Target, a DUF7668 domain-containing protein from Pseudoalteromonas: MDAIKDIENEHPIASHWRPIIKRAVDAFSQNDFGLSTPIENIKPIPVDIALANKSYVSDYGEVLISLPEDTWETSCARWMGDYWQIIVDLFTENEGRSDLVLNGRVMVKNGNISLEIGLIYVP

Starting nanobody: QVQLVESGGGLVQAGGSLRLSCAASGSTGRRMLQGWYRQAPGKQRELVATIFINDIPNYADSVKGRFTISRDNAKNTVYLQMNSLKPEDTAVYYCRHYLLGGGDYSAYWGQGTQVTVSS

In silico complex, binder last:
């Protein structure tokens, strides 16, 4: 599935973005909300964002797990004119599919993907 | 459009106290993260204190035990109580809010308020 520039509608997350997003969430599942080891194609996470996400997941009371393939059926992207807004459904150890989402932005410049991690929250 | 207005800065002698306020106006979204930053002349802007939506604060080491961040959600205002002020605390203090609306986030800065601590 290629990225779709459609300002009116949400679409599935592009297939080649999925491994990048999965690597970020794998780090979060190991309690590394700051990406202490840089990940290719992911912008450094500001310290205040990392602390907020860690605190929010802790307050939620569950442990994040690696993204299963099921997330790609419900997670979405929307073209905003200069970037894609993404919303990724997160999974937890005891719930499976949780109420938590990760938001972020994907920019493509000169064929290079840049994922900007946003906030983890309950919609 | 959200606007942030800082107030409460001024000139104070070392050992004194000030209370900064950051009032938010306009529409809206969930205020996920609120914080105070400061910038002294010729230096980079640095994080001072943050408060998360769950009311848990975080502080820079240089201000722990002296500064307290708090908020009043009814007034859409976040505060920084600064006690035991030192000349090294002299800076322009900025508030920042991260808001979430429509599934996307936005970050806003205030205009800044000067704090000057004389010896």
């Amino acid at each position: 599935m290629d990225a779709i520039k459609d300002i009116e509608n949400e679409h599935p997350i592009a297939s080649h973005w999925r491994p990048i997003i999965k690597r970020a969430v794998d780090a979060f599942s190991q309690n590394d909300f700051g990406l202490s080891t840089p990940i290719e194609n992911i912008k450094p996470i500001p310290v205040d964002i990392a602390l907020a996400n860690k605190s929010y997941v802790s307050d939620y009371g569950e442990v994040l797990i690696s993204l299963p393939e099921d997330t790609w059926e419900t997670s979405c992207a929307r073209w905003m004119g200069d970037y894609w807004q993404i919303i990724v459904d997160l999974f937890t150890e005891n719930e499976g599919r949780s109420d938590l989402v990760l938001n972020g932005r994907v920019m493509v410049k000169n064929g290079n993907i840049s994922l900007e991690i946003g906030l983890i929250y309950v919609p | 459009q959200v606007q942030l207005v800082e107030s409460g800065g001024g000139l104070v002698q070392a050992g004194g106290s000030l209370r900064l306020s950051c009032a938010a106006s306009g529409s809206t979204g969930r205020r996920m993260l609120q914080g105070w930053y400061r910038q002294a002349p010729g230096k980079q802007r640095e994080l001072v204190a943050t408060i998360f939506i769950n009311d848990i604060p975080n502080y820079a080491d240089s201000v722990k035990g002296r500064f307290t961040i708090s908020r009043d959600n009814a007034k859409n205002t976040v505060y920084l109580q600064m006690n035991s002020l030192k000349p090294e605390d002299t800076a322009v203090y900025y508030c920042r809010h991260y808001l979430l609306g429509g599934g996307d986030y936005s970050a806003y800065w205030g205009q800044g308020t000067q704090v000057t601590v004389s010896s």

The site joins a helical stretch of the target (D48 to D59) to strands bearing Q85, N103, R105, L119 and Y121. The nanobody's CDR2 lies along the helix, CDR3 reaches across the strands, and CDR1 touches both regions. Numbering is sequential along each chain and follows no antibody scheme. All structures and outcomes here are computed, and none is measured. Each mutant is made from, and compared with, the incumbent, the best design so far.

## Mutant 1

D104I is predicted to be very harmful. In CDR3, D104 forms a salt bridge with target R105, hydrogen-bonds to target Y83 and rests against target Q85. Isoleucine can supply neither the charge nor the hydrogen bond, which probably explains why the mutant has no reliable docking position.

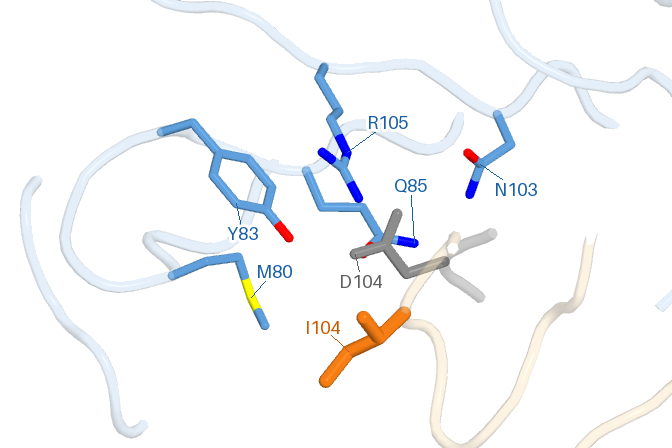
D104I beside target Y83, Q85 and R105, with the old side chain gray, the new one orange and target residues blue. The close-ups each come from a single predicted structure, whose polar contacts are dashed; the text goes by what most predictions agree on, which may be fewer bonds.

## Mutant 2

Y105D gives a far poorer predicted binder. The CDR3 tyrosine lies against target N103, R105 and G118, and its backbone hydrogen-bonds to R105. An acid near an arginine looks attractive, but the mutant cannot be placed with confidence. In this version of the loop, aspartate apparently does not make up for the ring's broad surface.

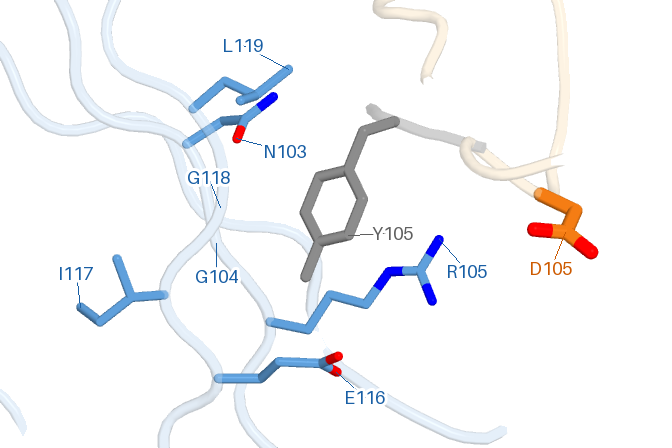
Y105D laid onto the incumbent's pose, near target N103, R105 and G118.

## Mutant 3

G102S+D104V+Y105R is predicted to bind much more weakly, and its placement is uncertain. Binder G102 only grazes target Q85, but the other edits remove the salt bridge to target R105 and put a positive charge near it. Repulsion is plausible, though the edits cannot be judged separately.

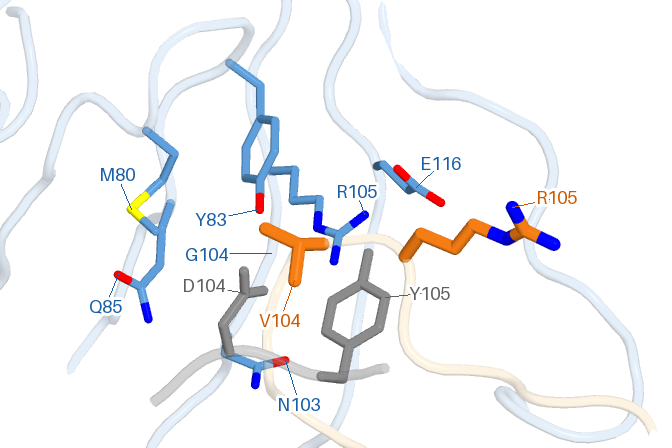
Y105R and D104V laid onto the incumbent's pose, near target Y83, Q85 and R105.

## Mutant 4

F52W is predicted to do serious harm. This CDR2 phenylalanine sits against L51, A52 and S55 of the target helix. No dependable complex emerges with tryptophan, suggesting that the larger ring system does not fit there.

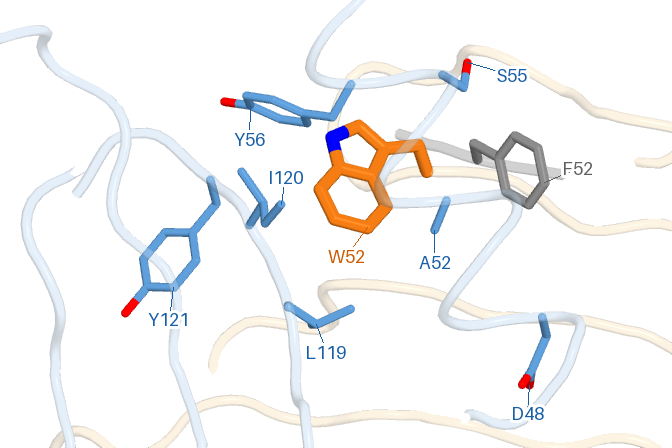
F52W with target A52, S55 and Y56.

## Mutant 5

N58F is predicted to be helpful. The CDR2 asparagine hardly reaches target L51, whereas phenylalanine settles against it, giving a hydrophobic side chain a matching partner. The backbone of binder M32 also gains a hydrogen bond to target Y56. This mutant becomes the incumbent.

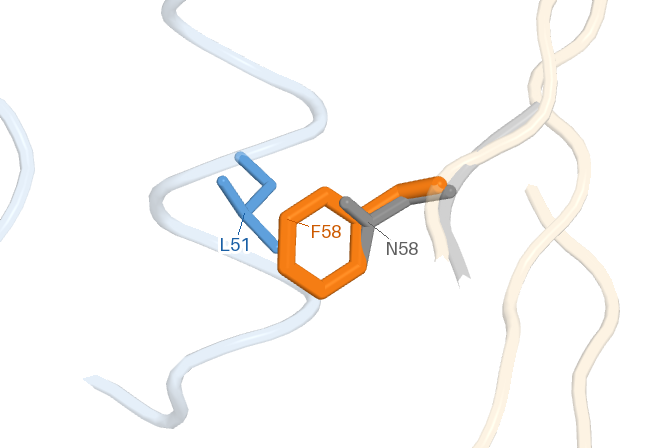
N58F next to target L51.

## Mutant 6

F52L+L100I is predicted to bind more tightly. In CDR2, leucine keeps the phenylalanine's contacts with target A52 and Y56 while giving up L51 and S55. In CDR3, isoleucine retains target Y121 and adds L119. Both may fit their hydrophobic surroundings better, but neither can be credited alone. Both carry forward.

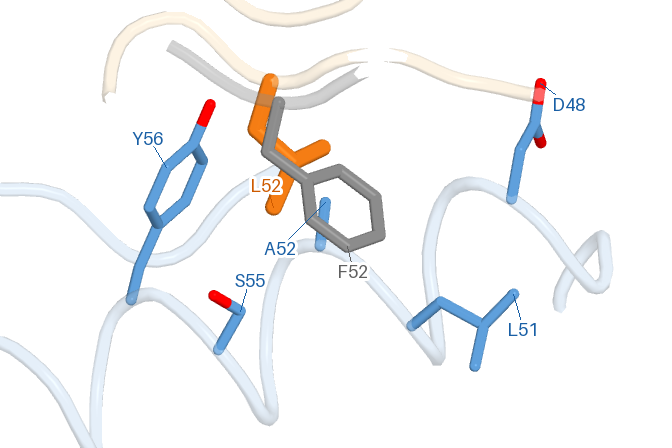
F52L against target L51, A52, S55 and Y56.

## Mutant 7

With D55G+Y105D, predicted binding is much weaker. Binder position 55, in CDR2, has no lasting target contact before or after. The incumbent's Y105 spreads over target N103, G104, R105, E116 and G118 and hydrogen-bonds to R105 and E116, while aspartate merely brushes R105. Binder G103 and D104 also lose hold of target Q85, and the D104 salt bridge goes, so the disturbance seems to spread along CDR3.

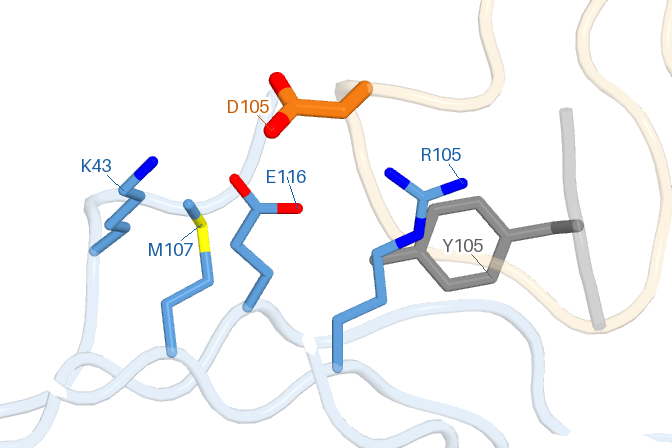
Y105D near target R105 and E116, with the old binder laid onto the new pose.

## Mutant 8

R30K+L33F+I53P+I56R makes a much poorer predicted binder. In CDR1, lysine loses the arginine's hydrogen bond to the backbone of target V122, although F33 extends from target D48 to I49, A52 and L119. In CDR2, P53 still touches target Y56 but loses the backbone hydrogen bond to it, and R56 finds no steady partner. Binder L52 also parts from Y56. These losses may outweigh the added hydrophobic contact.

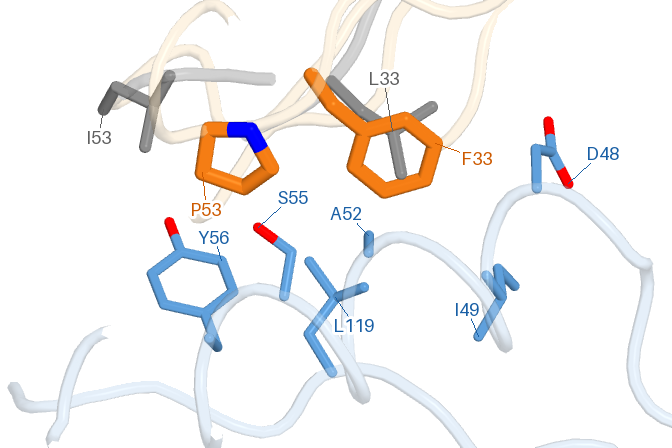
L33F and I53P with target D48, I49, A52, Y56 and L119.

## Mutant 9

I56N is predicted to be harmful. Both side chains only skim target S55 from this CDR2 position, and binder L47 gains contact with target D48. The contacts do not explain the decline.

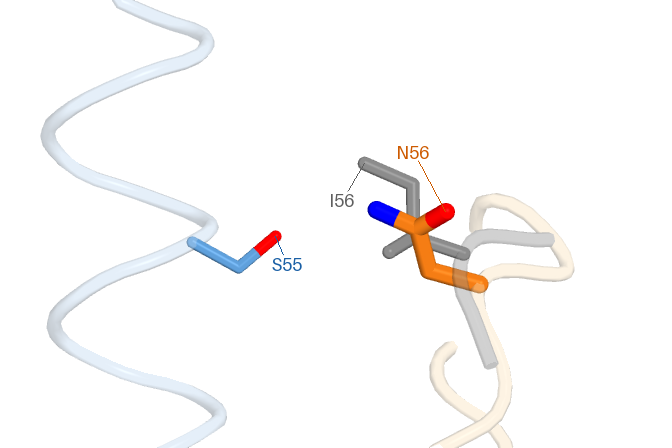
I56N beside target S55.

## Mutant 10

I100P is predicted to bind far more weakly, with no trustworthy placement. The isoleucine covers target L119 and Y121. Proline has less reach and restricts the backbone, so it may both uncover this patch and distort CDR3.

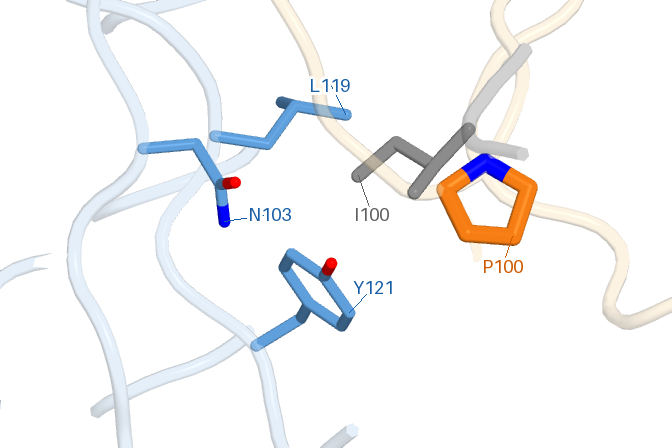
I100P near target L119 and Y121.

## Mutant 11

For Y98R+I100K+G103A, the prediction is severe harm. In the incumbent's CDR3, Y98 contacts target I49, I100 contacts target L119 and Y121, and the G103 backbone hydrogen-bonds to target Q85. The mutant does not dock convincingly. Charges probably suit these hydrophobic partners poorly, and alanine may restrict the loop, but no edit is isolated.

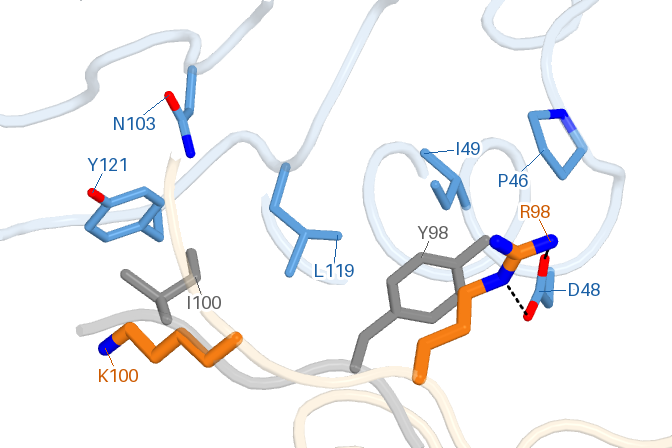
Y98R and I100K near target I49, L119 and Y121.

## Mutant 12

R31E+G101Y+G102N+Y105D is a better predicted binder. Positions 31 in CDR1 and 101 in CDR3 have no steady target contact before or after, and N102 loses the glycine's backbone hydrogen bond to target Q85. D105 gives up the ring's broad contact and its bond to target E116, but keeps the backbone bond to target R105 and adds hydrogen bonds to target N103 and the L119 backbone. Binder N54 also gains contact with target Y56, and binder R96 with target D48.

Y105D was part of two much poorer predicted binders, so its effect appears to depend on its surroundings. Replacing the nearby glycines may reshape CDR3 to suit the aspartate. All four edits enter the incumbent.

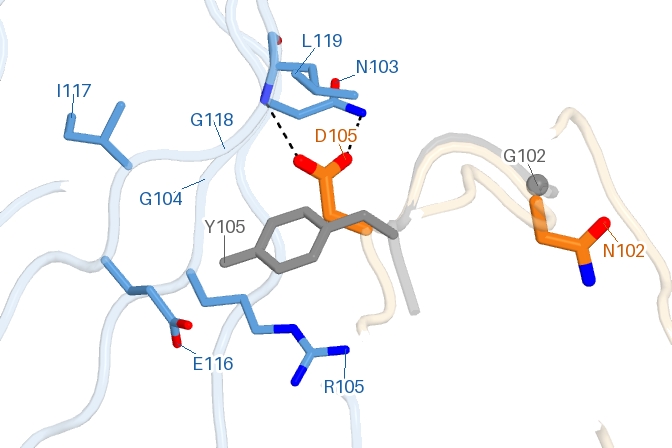
Y105D and G102N with target N103, R105, E116 and L119.

## Mutant 13

Tighter binding is predicted for L33I+I56N+P57I. In CDR1, I33 keeps the leucine's contact with target D48 and adds I49 and A52, a suitable setting for a branched hydrophobe. In CDR2, N56 now hydrogen-bonds to target S55, which it did not do in mutant 9. Position 57 stays off the target, but removing its proline may let N56 turn toward the serine. The three edits are kept together.

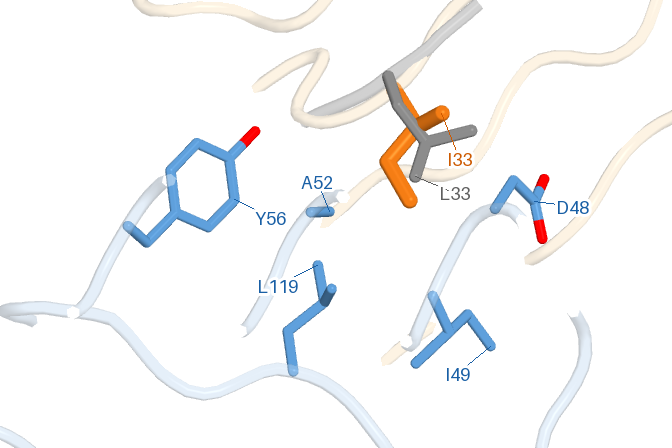
L33I against target D48, I49 and A52.

## Mutant 14

I33V+T50N+N54S+D104S is predicted to be highly harmful, and no credible docking results. The edits shorten binder I33, change T50 at the fringe of target D48, replace the N54 side chain that hydrogen-bonds to target S55 and D59, and remove the acid paired with target R105. The last echoes mutant 1, but any of them could contribute.

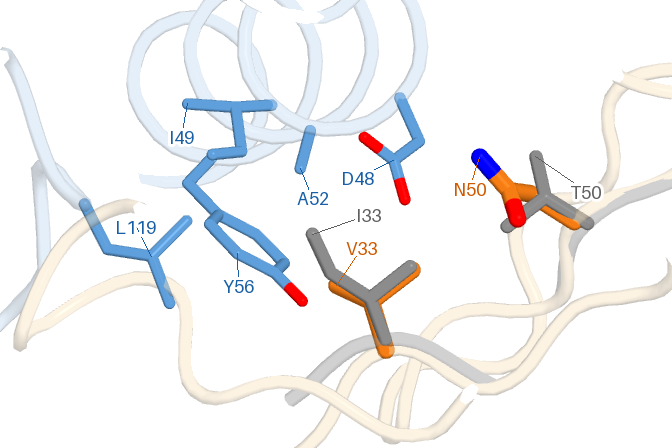
I33V and T50N laid onto the incumbent's pose, near target D48, I49 and A52.

## Mutant 15

R30F+T50R+I53W+Y98I is a far poorer predicted binder. F30 loses the arginine's contacts with target Y121 and V122, and I98 keeps target I49 but not L119. W53 still meets target Y56, while R50 only brushes the helix. Binder M32 loses its hydrogen bond to Y56, binder L52 its contact with Y56, and binder N54 its bond to target S55. The bulkier CDR2 residues may be displacing the binder from the helix.

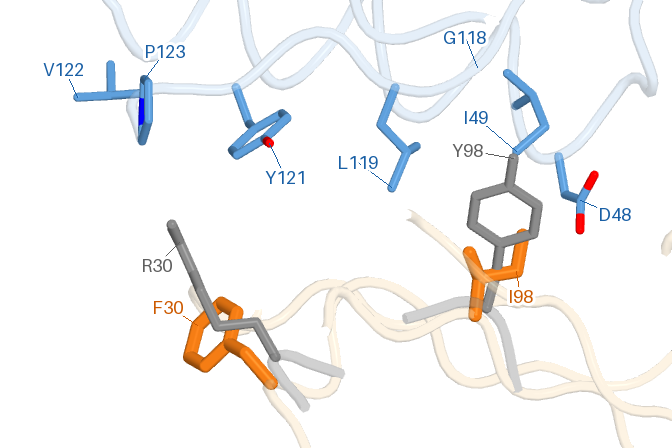
Y98I and R30F with target I49, L119, Y121 and V122.

## The final design

Mutant 13 is the best overall and is predicted to bind far more tightly than the start, with a confidently modelled interface. It carries R31E+L33I+F52L+I56N+P57I+N58F+L100I+G101Y+G102N+Y105D.

Final sequence: QVQLVESGGGLVQAGGSLRLSCAASGSTGREMIQGWYRQAPGKQRELVATILINDNIFYADSVKGRFTISRDNAKNTVYLQMNSLKPEDTAVYYCRHYLIYNGDDSAYWGQGTQVTVSS

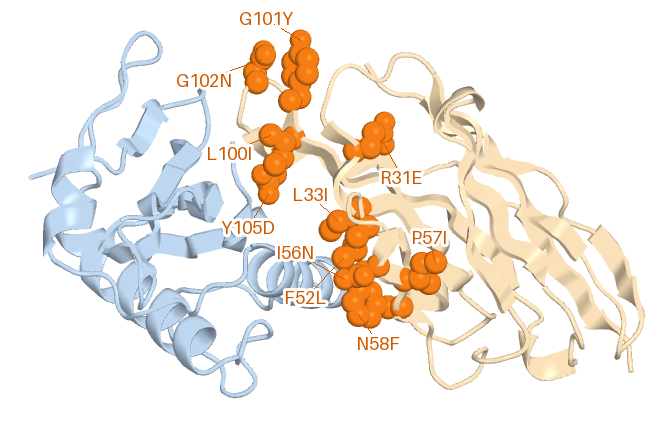
The final complex, with the target pale blue, the binder pale orange and side chains that differ from the start as orange spheres.

## What this target wants

Along the target helix, the predictions favor moderately sized hydrophobes at binder positions 33, 52 and 53, covering I49, A52 and Y56, and phenylalanine at 58 against L51. Polar partners surround them: binder Y37 and R96 for target D48, and binder N54 and N56 for target S55, with N54 also reaching D59.

On the strands, the favored design covers target L119 and Y121 with binder M32, Y98 and I100, while binder R30 bonds to the target V122 backbone. The polar patch at target Y83, Q85, N103 and R105 is served by the binder's G103 backbone and an aspartate at 104, which every replacement tried leaves without a reliable complex.

The predictions argue against losing that acid, tryptophan at 52 and proline at 100, and less directly against charges at 98 and 100 or replacing R30. Aspartate at 105 and asparagine at 56 are favored only alongside their accompanying edits, so each is best carried with its loop neighbors.